Side-chain substitutions in an antibody Fv against a carboxypeptidase regulatory-like domain

The target is a carboxypeptidase regulatory-like domain-containing protein from Pirellulales, and the sequence used may be one domain of it. The site spans several strands and their neighbouring loops, mixing charged and aromatic residues with stretches rich in glycine and alanine.

Target sequence: MKRNAFLLGLALLLTTGCFGSSGPQLGKVHGTVTLDGQPLAGATVAFDPVAGGRTSEATTDAEGHFQLQFAAGAEGALLGEHSIRIHTFQARVLTDNGKVQDPGVPEKVPAKYNDETELKRTIERGENNFDFDLDSTQ

Starting Fv: VH: QVQLQQWGAGLLKPSETLSLTCAVYGGYFISNNWSWIRQPPGKGLEWIGEIDHFGGVLYNPSLKSRVTMSVDTSKNQFSLKVSSVTAADTAVYFCARVIFALQNIAVWGKGTTVTVSS VL: QSVLTQPPSASGTPGQRVSISCSGSSSNTGVVGVWWYQQLPGTAPKLLIFNGKKRPSGVPDRFSGSKSGTSASLAISGLRSEDEADYYCAAFDLINLEDVFGTGTKVTVL

Predicted complex (target, then binder):
């Protein structure tokens, strides 16, 4: 995502500790995503708090692992219930002269896991591990 | 390539409502957050707010009583309104793309000059 | 609104190294990464450095970022006339839930 998880691990721990008495409390969130039993690499995982506030997001690695970021250098998500959206779509990118610079990625995840998501999870203080085993049928 | 095209009225009288729109081309609208930033003549950058594709907002606390941001996902557009403008609202207004992977404002529109007459 | 403090100006001759400081607080630069933007006269800002020290594709490696405590620094090595611009740092403030920009530094190439 965005951020290299292993380089941010130490910094994210420090940012979580700095939220003391006046800032929002975050829970650390990590887990895996599979599609039809196979790791789903390069997927965006977004946790949107139901009560409102900032979305936390991550991109899955080659093994389908993710670690949410609330902001750059700030690991985690707000406490409470979240609606989760998972998608793979990336737009095609062309150079100025019309040649393909990036072919993009098609959407592989059914709408019930993104635009019409039914996925919900509750974030608690401390560590939260969530695995999403998605099915491309339906 | 993601491109941002912005428009809106550039000359206002005091007490009017500033209204700007930004259209997104060449990218997936719902995978990003969107922002407005302004820059008064000869001065620095001032963040106005950020909106996600669900319509969730964060506003600059000093402006939030007068600011409304909105999205229209059917048109891949997001908008800014600033009510009760004064000469202090004269600035170049930029729309921008916030890329979640970078947790940052990464792509800026070209800007719209808004002048509030005295 | 919170602001990040930068020196109002910096200068150098071609080939020299120029450094720009950015001072924030424990609720922003002390806990999150810092971004740097270049704004050439009459143009929109352009991202130079994200998350403290990473460069987007196309930004020369003579631009580098660092951070210590609540302070960050942008360095421009091998200064060129086209580097004459305004430079802004930025960070997210986790308490106020807002993006905060620096006061800006005008770099002059002598």
């Amino acid at each position: 995502m965005k951020r290299n998880a292993f380089l941010l691990g130490l910094a994210l721990l420090l940012t979580t500790g700095c939220f003391g008495s006046s800032g929002p409390q975050l829970g650390k969130v990590h887990g895996t995503v599979t599609l039809d039993g196979q790791p789903l690499a390069g997927a965006t995982v977004a946790f949107d708090p139901v009560a409102g506030g900032r979305t936390s997001e991550a991109t899955t690695d080659a093994e389908g692992h993710f670690q949410l970021q609330f902001a750059a250098g700030a690991e985690g998500a707000l406490l409470g219930e979240h609606s989760i959206r998972i998608h793979t779509f990336q737009a095609r990118v062309l150079t100025d002269n019309g040649k393909v610079q990036d072919p993009g990625v098609p959407e592989k995840v059914p709408a019930k896991y993104n635009d019409e998501t039914e996925l919900k999870r509750t974030i608690e203080r401390g560590e939260n591990n969530f695995d999403f085993d998605l099915d491309s049928t339906q | 390539q993601v491109q941002l095209q912005q428009w809106g009225a550039g000359l206002l009288k005091p007490s009017e409502t500033l209204s700007l729109t930004c259209a997104v081309y060449g990218g997936y609208f719902i995978s990003n957050n969107w922002s407005w930033i302004r820059q008064p003549p000869g001065k620095g950058l001032e963040w106005i707010g950020e909106i996600d594709h669900f319509g969730g907002v964060l506003y600059n606390p000093s402006l939030k009583s007068r600011v409304t941001m909105s999205v229209d996902t059917s048109k891949n557009q997001f908008s800014l309104k600033v009510s009760s403008v004064t000469a202090a609202d004269t600035a170049v207004y930029f729309c921008a793309r916030v890329i979640f992977a970078l947790q940052n404002i990464a792509v800026w529109g070209k800007g719209t000059t808004v002048t509030v007459s005295s | 609104q919170s602001v990040l403090t930068q020196p109002p100006s910096a200068s150098g001759t071609p080939g020299q190294r120029v450094s720009i400081s950015c001072s924030g607080s424990s609720s922003n630069t002390g806990v999150v990464g810092v971004w740097w933007y270049q704004q050439l006269p009459g143009t929109a800002p352009k991202l130079l450095i994200f998350n403290g020290k990473k460069r987007p594709s196309g930004v020369p490696d003579r631009f580098s970022g660092s951070k210590s405590g609540t302070s960050a620094s942008l360095a421009i090595s091998g200064l060129r006339s086209e580097d004459e611009a305004d430079y802004y740092c930025a960070a997210f403030d986790l308490i106020n839930l807002e993006d905060v920009f620096g006061t800006g530094t005008k770099v002059t190439v002598l």

Numbering is sequential along each chain and follows no antibody convention. All structures here are modelled, so every effect on binding is a prediction rather than a measurement. Each variant is compared with the template, meaning the best design so far. The first template is the starting Fv, which cannot be placed reliably on the target.

Phenylalanine in place of heavy-chain Gln103, in CDR-H3, together with tyrosine in place of light-chain Val32, in CDR-L1, is expected to hurt. Both substitutions add aromatic bulk, but neither template nor variant settles into a dependable pose, so no contact explains the decline.

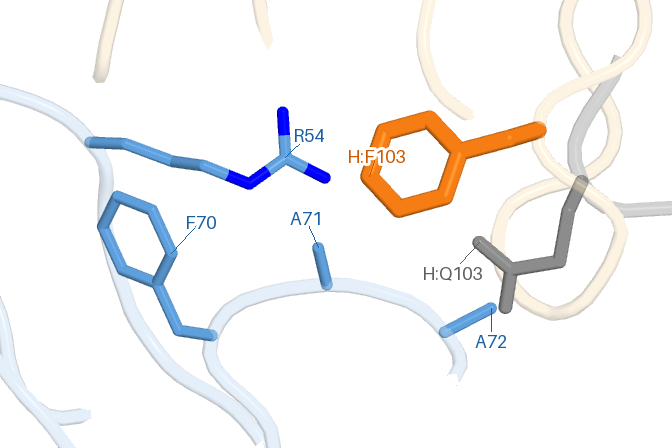
Phenylalanine (orange) in place of heavy-chain Gln103 (gray), with target Arg54, Phe70, Ala71 and Ala72 (blue) and the old binder laid onto the new pose. Here and below, any dashes link polar atoms that lie close in one sampled model; the text goes by what most predictions agree on, which may be fewer bonds.

With tryptophan in place of heavy-chain Gln103 and glutamate in place of light-chain Phe92, in CDR-L3, the Fv is less likely to bind, by the model. One loop gains a large ring while the other trades a ring for a negative charge. The placement stays uncertain, and the effects cannot be separated.

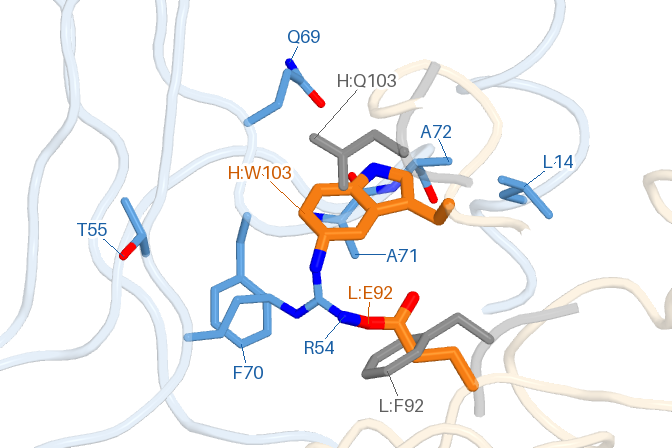
Tryptophan in place of heavy-chain Gln103 and glutamate in place of light-chain Phe92, with target Arg54, Thr55 and Gln69 to Ala72.

Leucine in place of heavy-chain Gln103, paired with lysine in place of light-chain Leu94, in CDR-L3, is expected to hurt. A polar position becomes hydrophobic and a hydrophobic one becomes charged, with no trustworthy interface to show which matters.

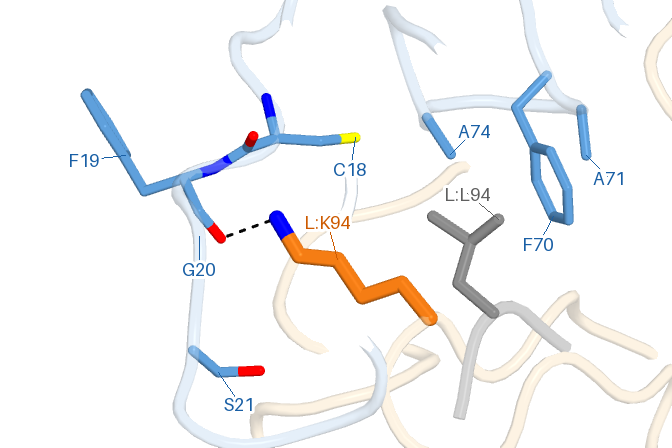
Lysine in place of light-chain Leu94, with target Cys18 to Ser21, Phe70, Ala71 and Ala74.

Within CDR-H3, phenylalanine in place of both heavy-chain Ala101 and Gln103 makes binding less likely, by the model. The added aromatic surface leaves the Fv without a well-defined position on the target.

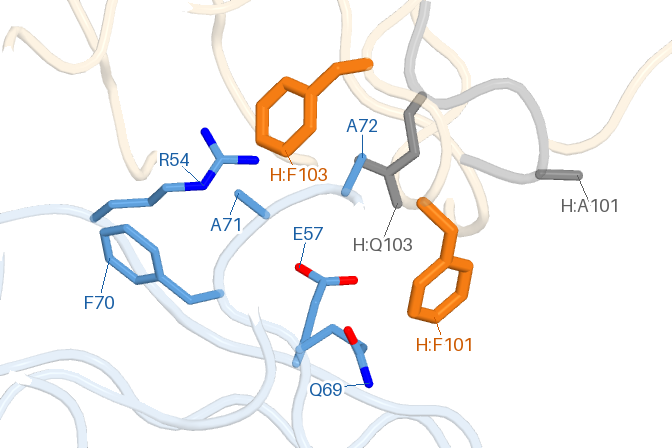
Phenylalanine in place of heavy-chain Ala101 and Gln103, with target Arg54, Glu57 and Gln69 to Ala72 and the old binder laid onto the new pose.

Valine in place of light-chain Leu97, in CDR-L3, is expected to make little difference. Whereas the leucine's contacts are uncertain, the valine rests against target Pro24. The shorter side chain keeps the position hydrophobic, which may be why it is tolerated. The template retains leucine.

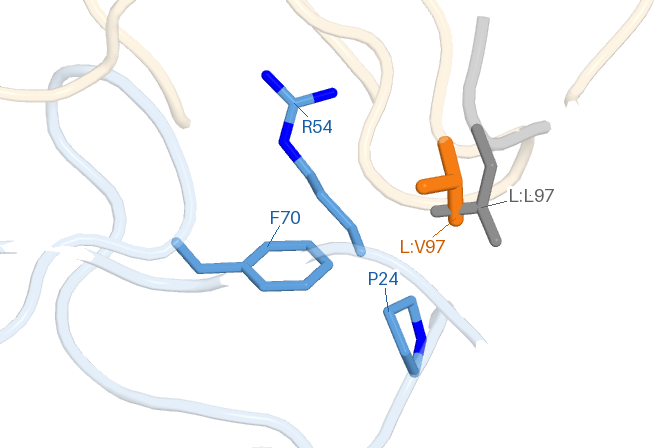
Valine in place of light-chain Leu97, with target Pro24, Arg54 and Phe70.

A variant with arginine in place of heavy-chain Ala101 and methionine in place of heavy-chain Gln103 is less likely to bind, by the model. Neither pose is reliable enough to interpret. Each hydrophobic replacement of this glutamine has accompanied a decline, which suggests a preference for the polar residue, although a second substitution is always present.

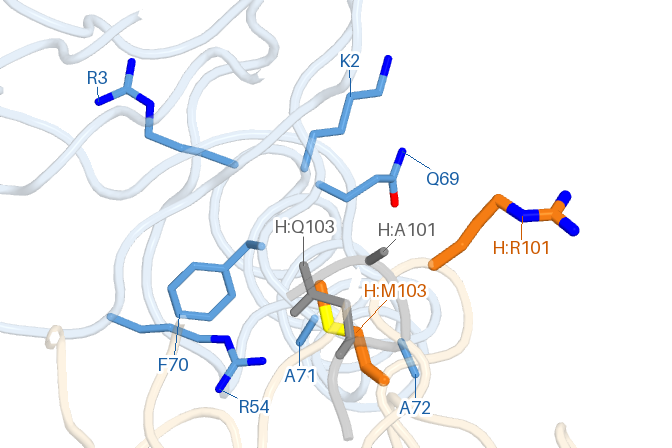
Arginine in place of heavy-chain Ala101 and methionine in place of heavy-chain Gln103, with target Arg54 and Gln69 to Ala72.

Asparagine in place of light-chain Gly33, in CDR-L1, is expected to help. The template has no settled pose, whereas in the variant the asparagine grazes target Ala72 and Gly73. So faint a contact hardly explains the gain, and replacing a flexible glycine may instead steady the binder's loop. This variant becomes the template.

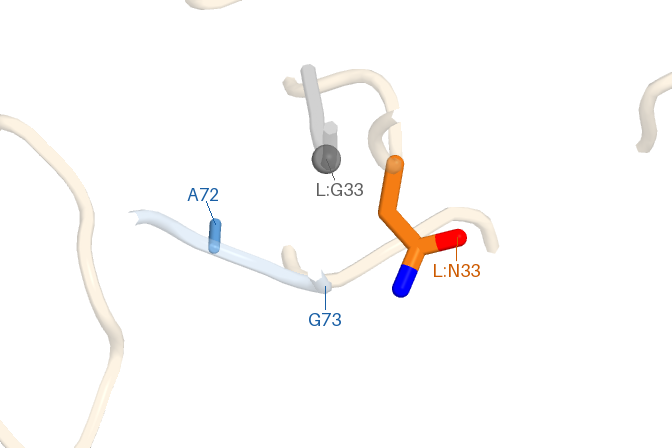
Asparagine in place of light-chain Gly33, with target Ala72 and Gly73.

With serine in place of heavy-chain Tyr28, in CDR-H1, and phenylalanine in place of heavy-chain Gly56, in CDR-H2, the Fv is more likely to bind, by the model. The tyrosine only brushes target Phe89, and the serine makes no lasting contact. The phenylalanine lies against target Gly52 and Gly53, where the binder's glycine has no steady partner. Target glycines leave their backbone accessible to a flat ring, so this packing is a plausible source of the gain, though neither substitution is tested alone. Both are carried forward.

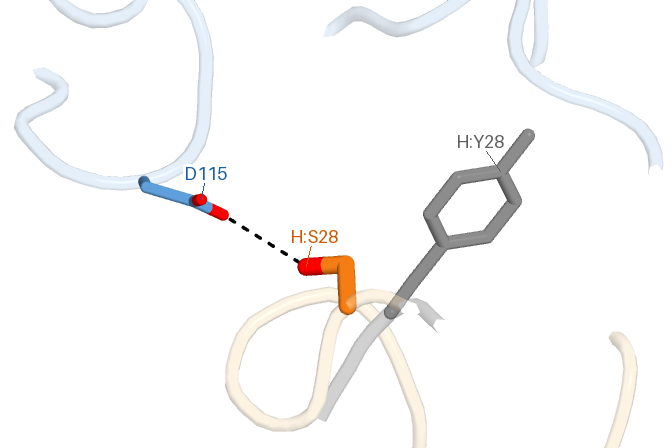
Serine in place of heavy-chain Tyr28, with target Asp115 and the old binder laid onto the new pose.

Lysine in place of heavy-chain Ser31, in CDR-H1, combined with glycine in place of light-chain Val32, is expected to hurt severely. In the template, the serine lightly touches target Arg85 and His87, and the valine skims target Ala71, Ala72 and Ala74. The variant can no longer be placed with confidence. A long, positive side chain beside target Arg85 could be crowded or repelled, and the glycine could loosen CDR-L1. Either or both may be responsible.

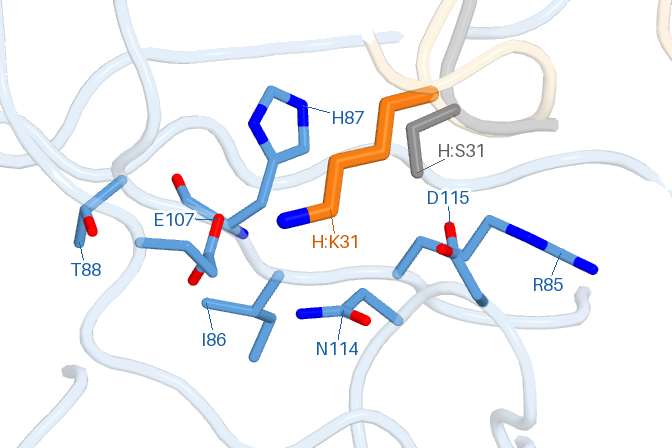
Lysine in place of heavy-chain Ser31, with target Arg85, His87 and Asp115 and the variant laid onto the earlier design's pose.

Arginine in place of heavy-chain Phe54, in CDR-H2, together with aspartate in place of light-chain Asn33, makes binding far more likely, by the model. The phenylalanine packs against target Asp48. The arginine keeps that contact and adds hydrogen bonds to the backbone of target Pro49 and Gly53. A positive hydrogen-bond donor probably suits this patch of acid and backbone carbonyls better than a nonpolar ring does.

In the same variant, light-chain Asp33 behaves like the asparagine, lying against target Ala72 and forming a hydrogen bond with it, backbone to backbone. Elsewhere, heavy-chain Gln1 meets target Leu94, heavy-chain Ser31 hydrogen-bonds to target His87, and heavy-chain Phe56 exchanges its contact with target Gly52 for one with target Arg54. The contacts point toward the new arginine, but a contribution from the aspartate cannot be excluded. Both enter the template.

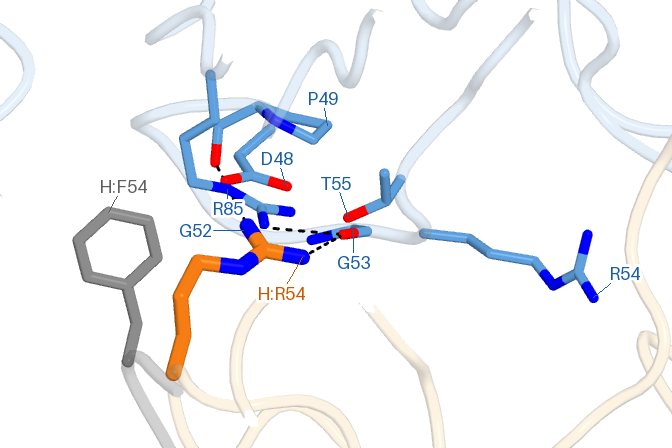
Arginine in place of heavy-chain Phe54, with target Asp48, Pro49, Gly52 to Thr55 and Arg85.

Glutamine in place of heavy-chain Gly26, in CDR-H1, with glutamate in place of heavy-chain His53, in CDR-H2, is expected to hurt. The glycine grazes target Phe89 and Ala91, and the glutamine only the latter. The histidine's faint contacts with target Asp48 and Arg85 give way to a salt bridge from the glutamate to Arg85. The pose shifts, and heavy-chain Arg54 gains a salt bridge to target Asp48 and a hydrogen bond to target Thr55 while losing its bond to target Pro49. Also lost are the backbone hydrogen bond from heavy-chain Ile30 to target Arg85 and the packing of heavy-chain Gln1 against target Leu94. The new charge pairs apparently do not repay the cost of the rearrangement.

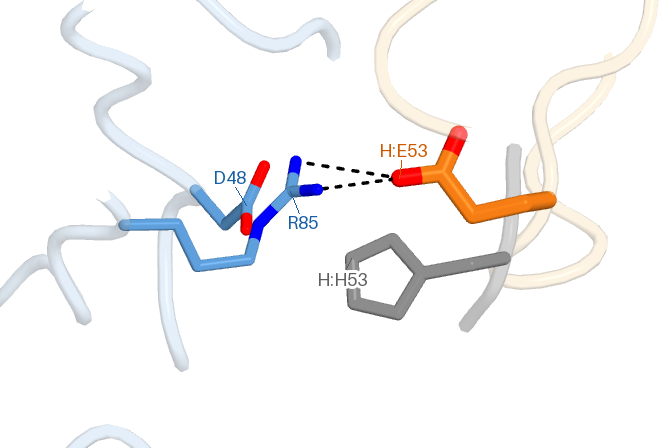
Glutamate in place of heavy-chain His53, with target Asp48 and Arg85.

With glutamine in place of heavy-chain Arg54 and tryptophan in place of light-chain Leu94, the Fv is far less likely to bind, by the model. The glutamine hydrogen-bonds to target Asp48 but lacks the arginine's charge and its bonds to the target backbone. The tryptophan keeps the leucine's contacts with target Phe70 and Ala74 and extends to target Gly23, Pro24 and Leu26. As the Fv moves, heavy-chain Ile30 trades its hydrogen bond to target Arg85 for simple packing, heavy-chain Gln1 leaves target Leu94, and heavy-chain Leu58 leaves target Arg54. The missing arginine may be the cause, or the bulky indole may displace the binder.

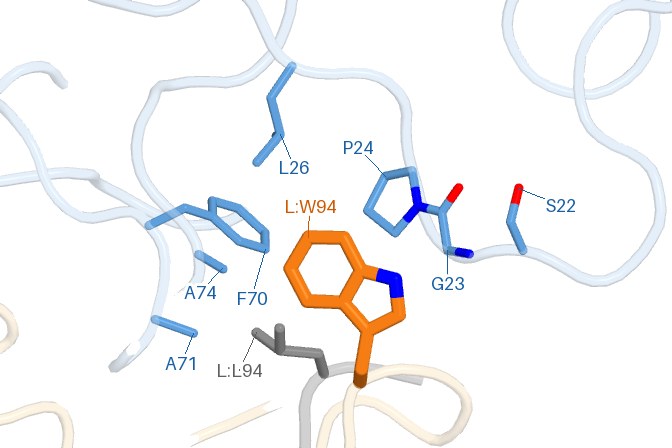
Tryptophan in place of light-chain Leu94, with target Gly23, Pro24, Leu26, Phe70 and Ala74.

Glycine in place of heavy-chain Arg54, alongside proline in place of heavy-chain Ile105, in CDR-H3, is expected to hurt greatly. Neither new residue holds a contact, so the arginine's interactions with target Asp48, Pro49 and Gly53 disappear, as does the isoleucine's with target Val93. In the altered pose, heavy-chain Phe56 slips from target Arg54 back to target Gly52, and the heavy-chain Gln1 packing and Ile30 hydrogen bond are lost. Both variants that remove the arginine fall sharply, which suggests that it matters, although proline could also distort CDR-H3.

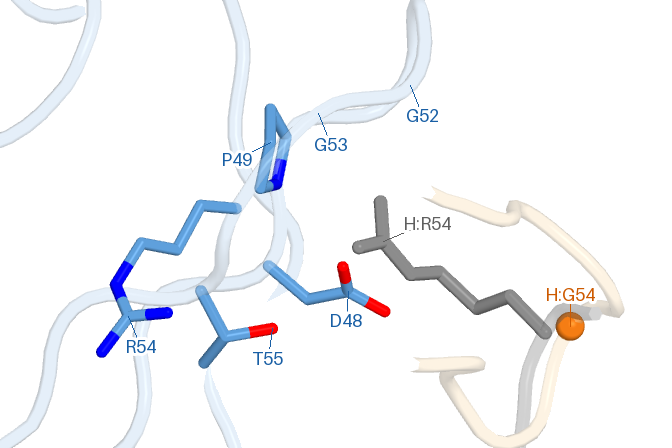
Glycine in place of heavy-chain Arg54, with target Asp48, Pro49 and Gly52 to Thr55.

Glutamine in place of light-chain Phe92 leaves the Fv less likely to bind, by the model. The phenylalanine lies against target Arg54 and Ala71. The glutamine keeps the alanine contact and hydrogen-bonds to the backbone of target Ala72, but no longer engages target Arg54. That arginine also loses its salt bridge with heavy-chain Glu50 and its packing with heavy-chain Phe100 and Phe56, the latter now touching target Gly52. This substitution stands alone, so the decline belongs to it. Aromatic rings interact favourably with arginine, and this one probably holds target Arg54 in position for its heavy-chain partners.

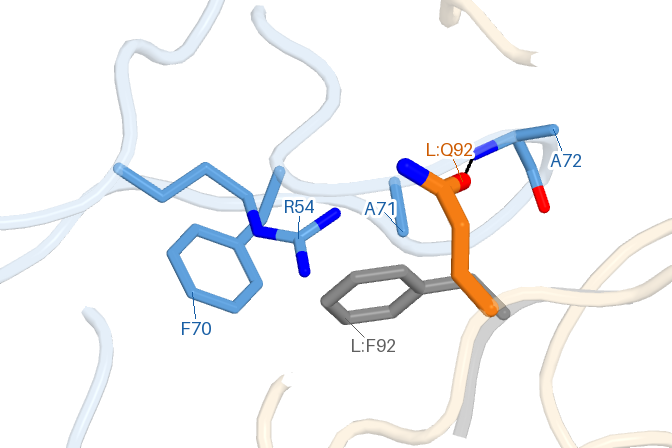
Glutamine in place of light-chain Phe92, with target Arg54, Phe70, Ala71 and Ala72.

The best design overall carries heavy-chain Ser28, Arg54 and Phe56 and light-chain Asp33. It is far more likely to bind than the starting Fv, by the model, and its interface is predicted with confidence.

Final Fv: VH: QVQLQQWGAGLLKPSETLSLTCAVYGGSFISNNWSWIRQPPGKGLEWIGEIDHRGFVLYNPSLKSRVTMSVDTSKNQFSLKVSSVTAADTAVYFCARVIFALQNIAVWGKGTTVTVSS VL: QSVLTQPPSASGTPGQRVSISCSGSSSNTGVVDVWWYQQLPGTAPKLLIFNGKKRPSGVPDRFSGSKSGTSASLAISGLRSEDEADYYCAAFDLINLEDVFGTGTKVTVL

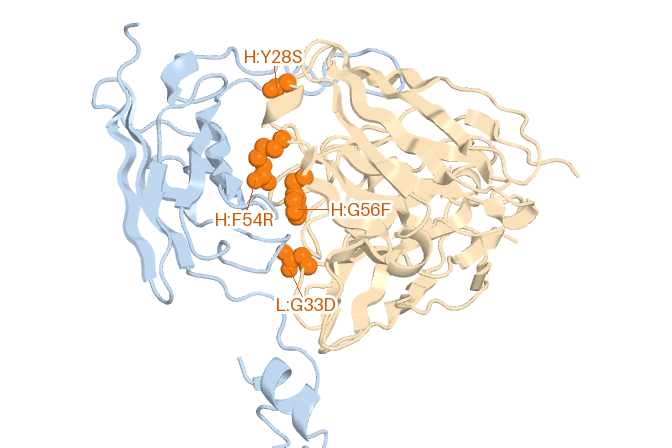
The whole final complex, with the target in pale blue, the binder in pale orange and the side chains that differ from the start as orange spheres.

The predictions favour a binder that surrounds target Arg54 with aromatic and hydrophobic side chains and a complementary acid: light-chain Phe92 and heavy-chain Phe56, Leu58, Phe100 and Glu50. Nearby, they favour a long, positive hydrogen-bond donor at heavy-chain position 54, which meets target Asp48 and the backbone of target Pro49 and Gly53. At light-chain position 33, asparagine or aspartate is preferred to glycine, with the backbone bonding to target Ala72. A small polar residue at heavy-chain position 31 suits target His87, while the backbone of heavy-chain Ile30 engages target Arg85.

Aliphatic side chains supply much of the remaining modelled interface. Light-chain Leu94, Ile95 and Leu97 cover target Ser21, Ser22, Pro24, Phe70 and Ala74, and heavy-chain Ala101, Leu102 and Ile105 meet target Gln69, Thr59 and Val93, respectively.

The predictions disfavour a polar replacement for light-chain Phe92. Less certainly, because the substitutions come in pairs, they disfavour removing heavy-chain Arg54, placing a hydrophobic residue at heavy-chain position 103, and introducing lysine at heavy-chain position 31, proline at heavy-chain position 105, glycine or tyrosine at light-chain position 32, or lysine or tryptophan at light-chain position 94. An extra salt bridge or a broader contact is not expected to help when it comes with a shift that breaks the existing hydrogen bonds and packing.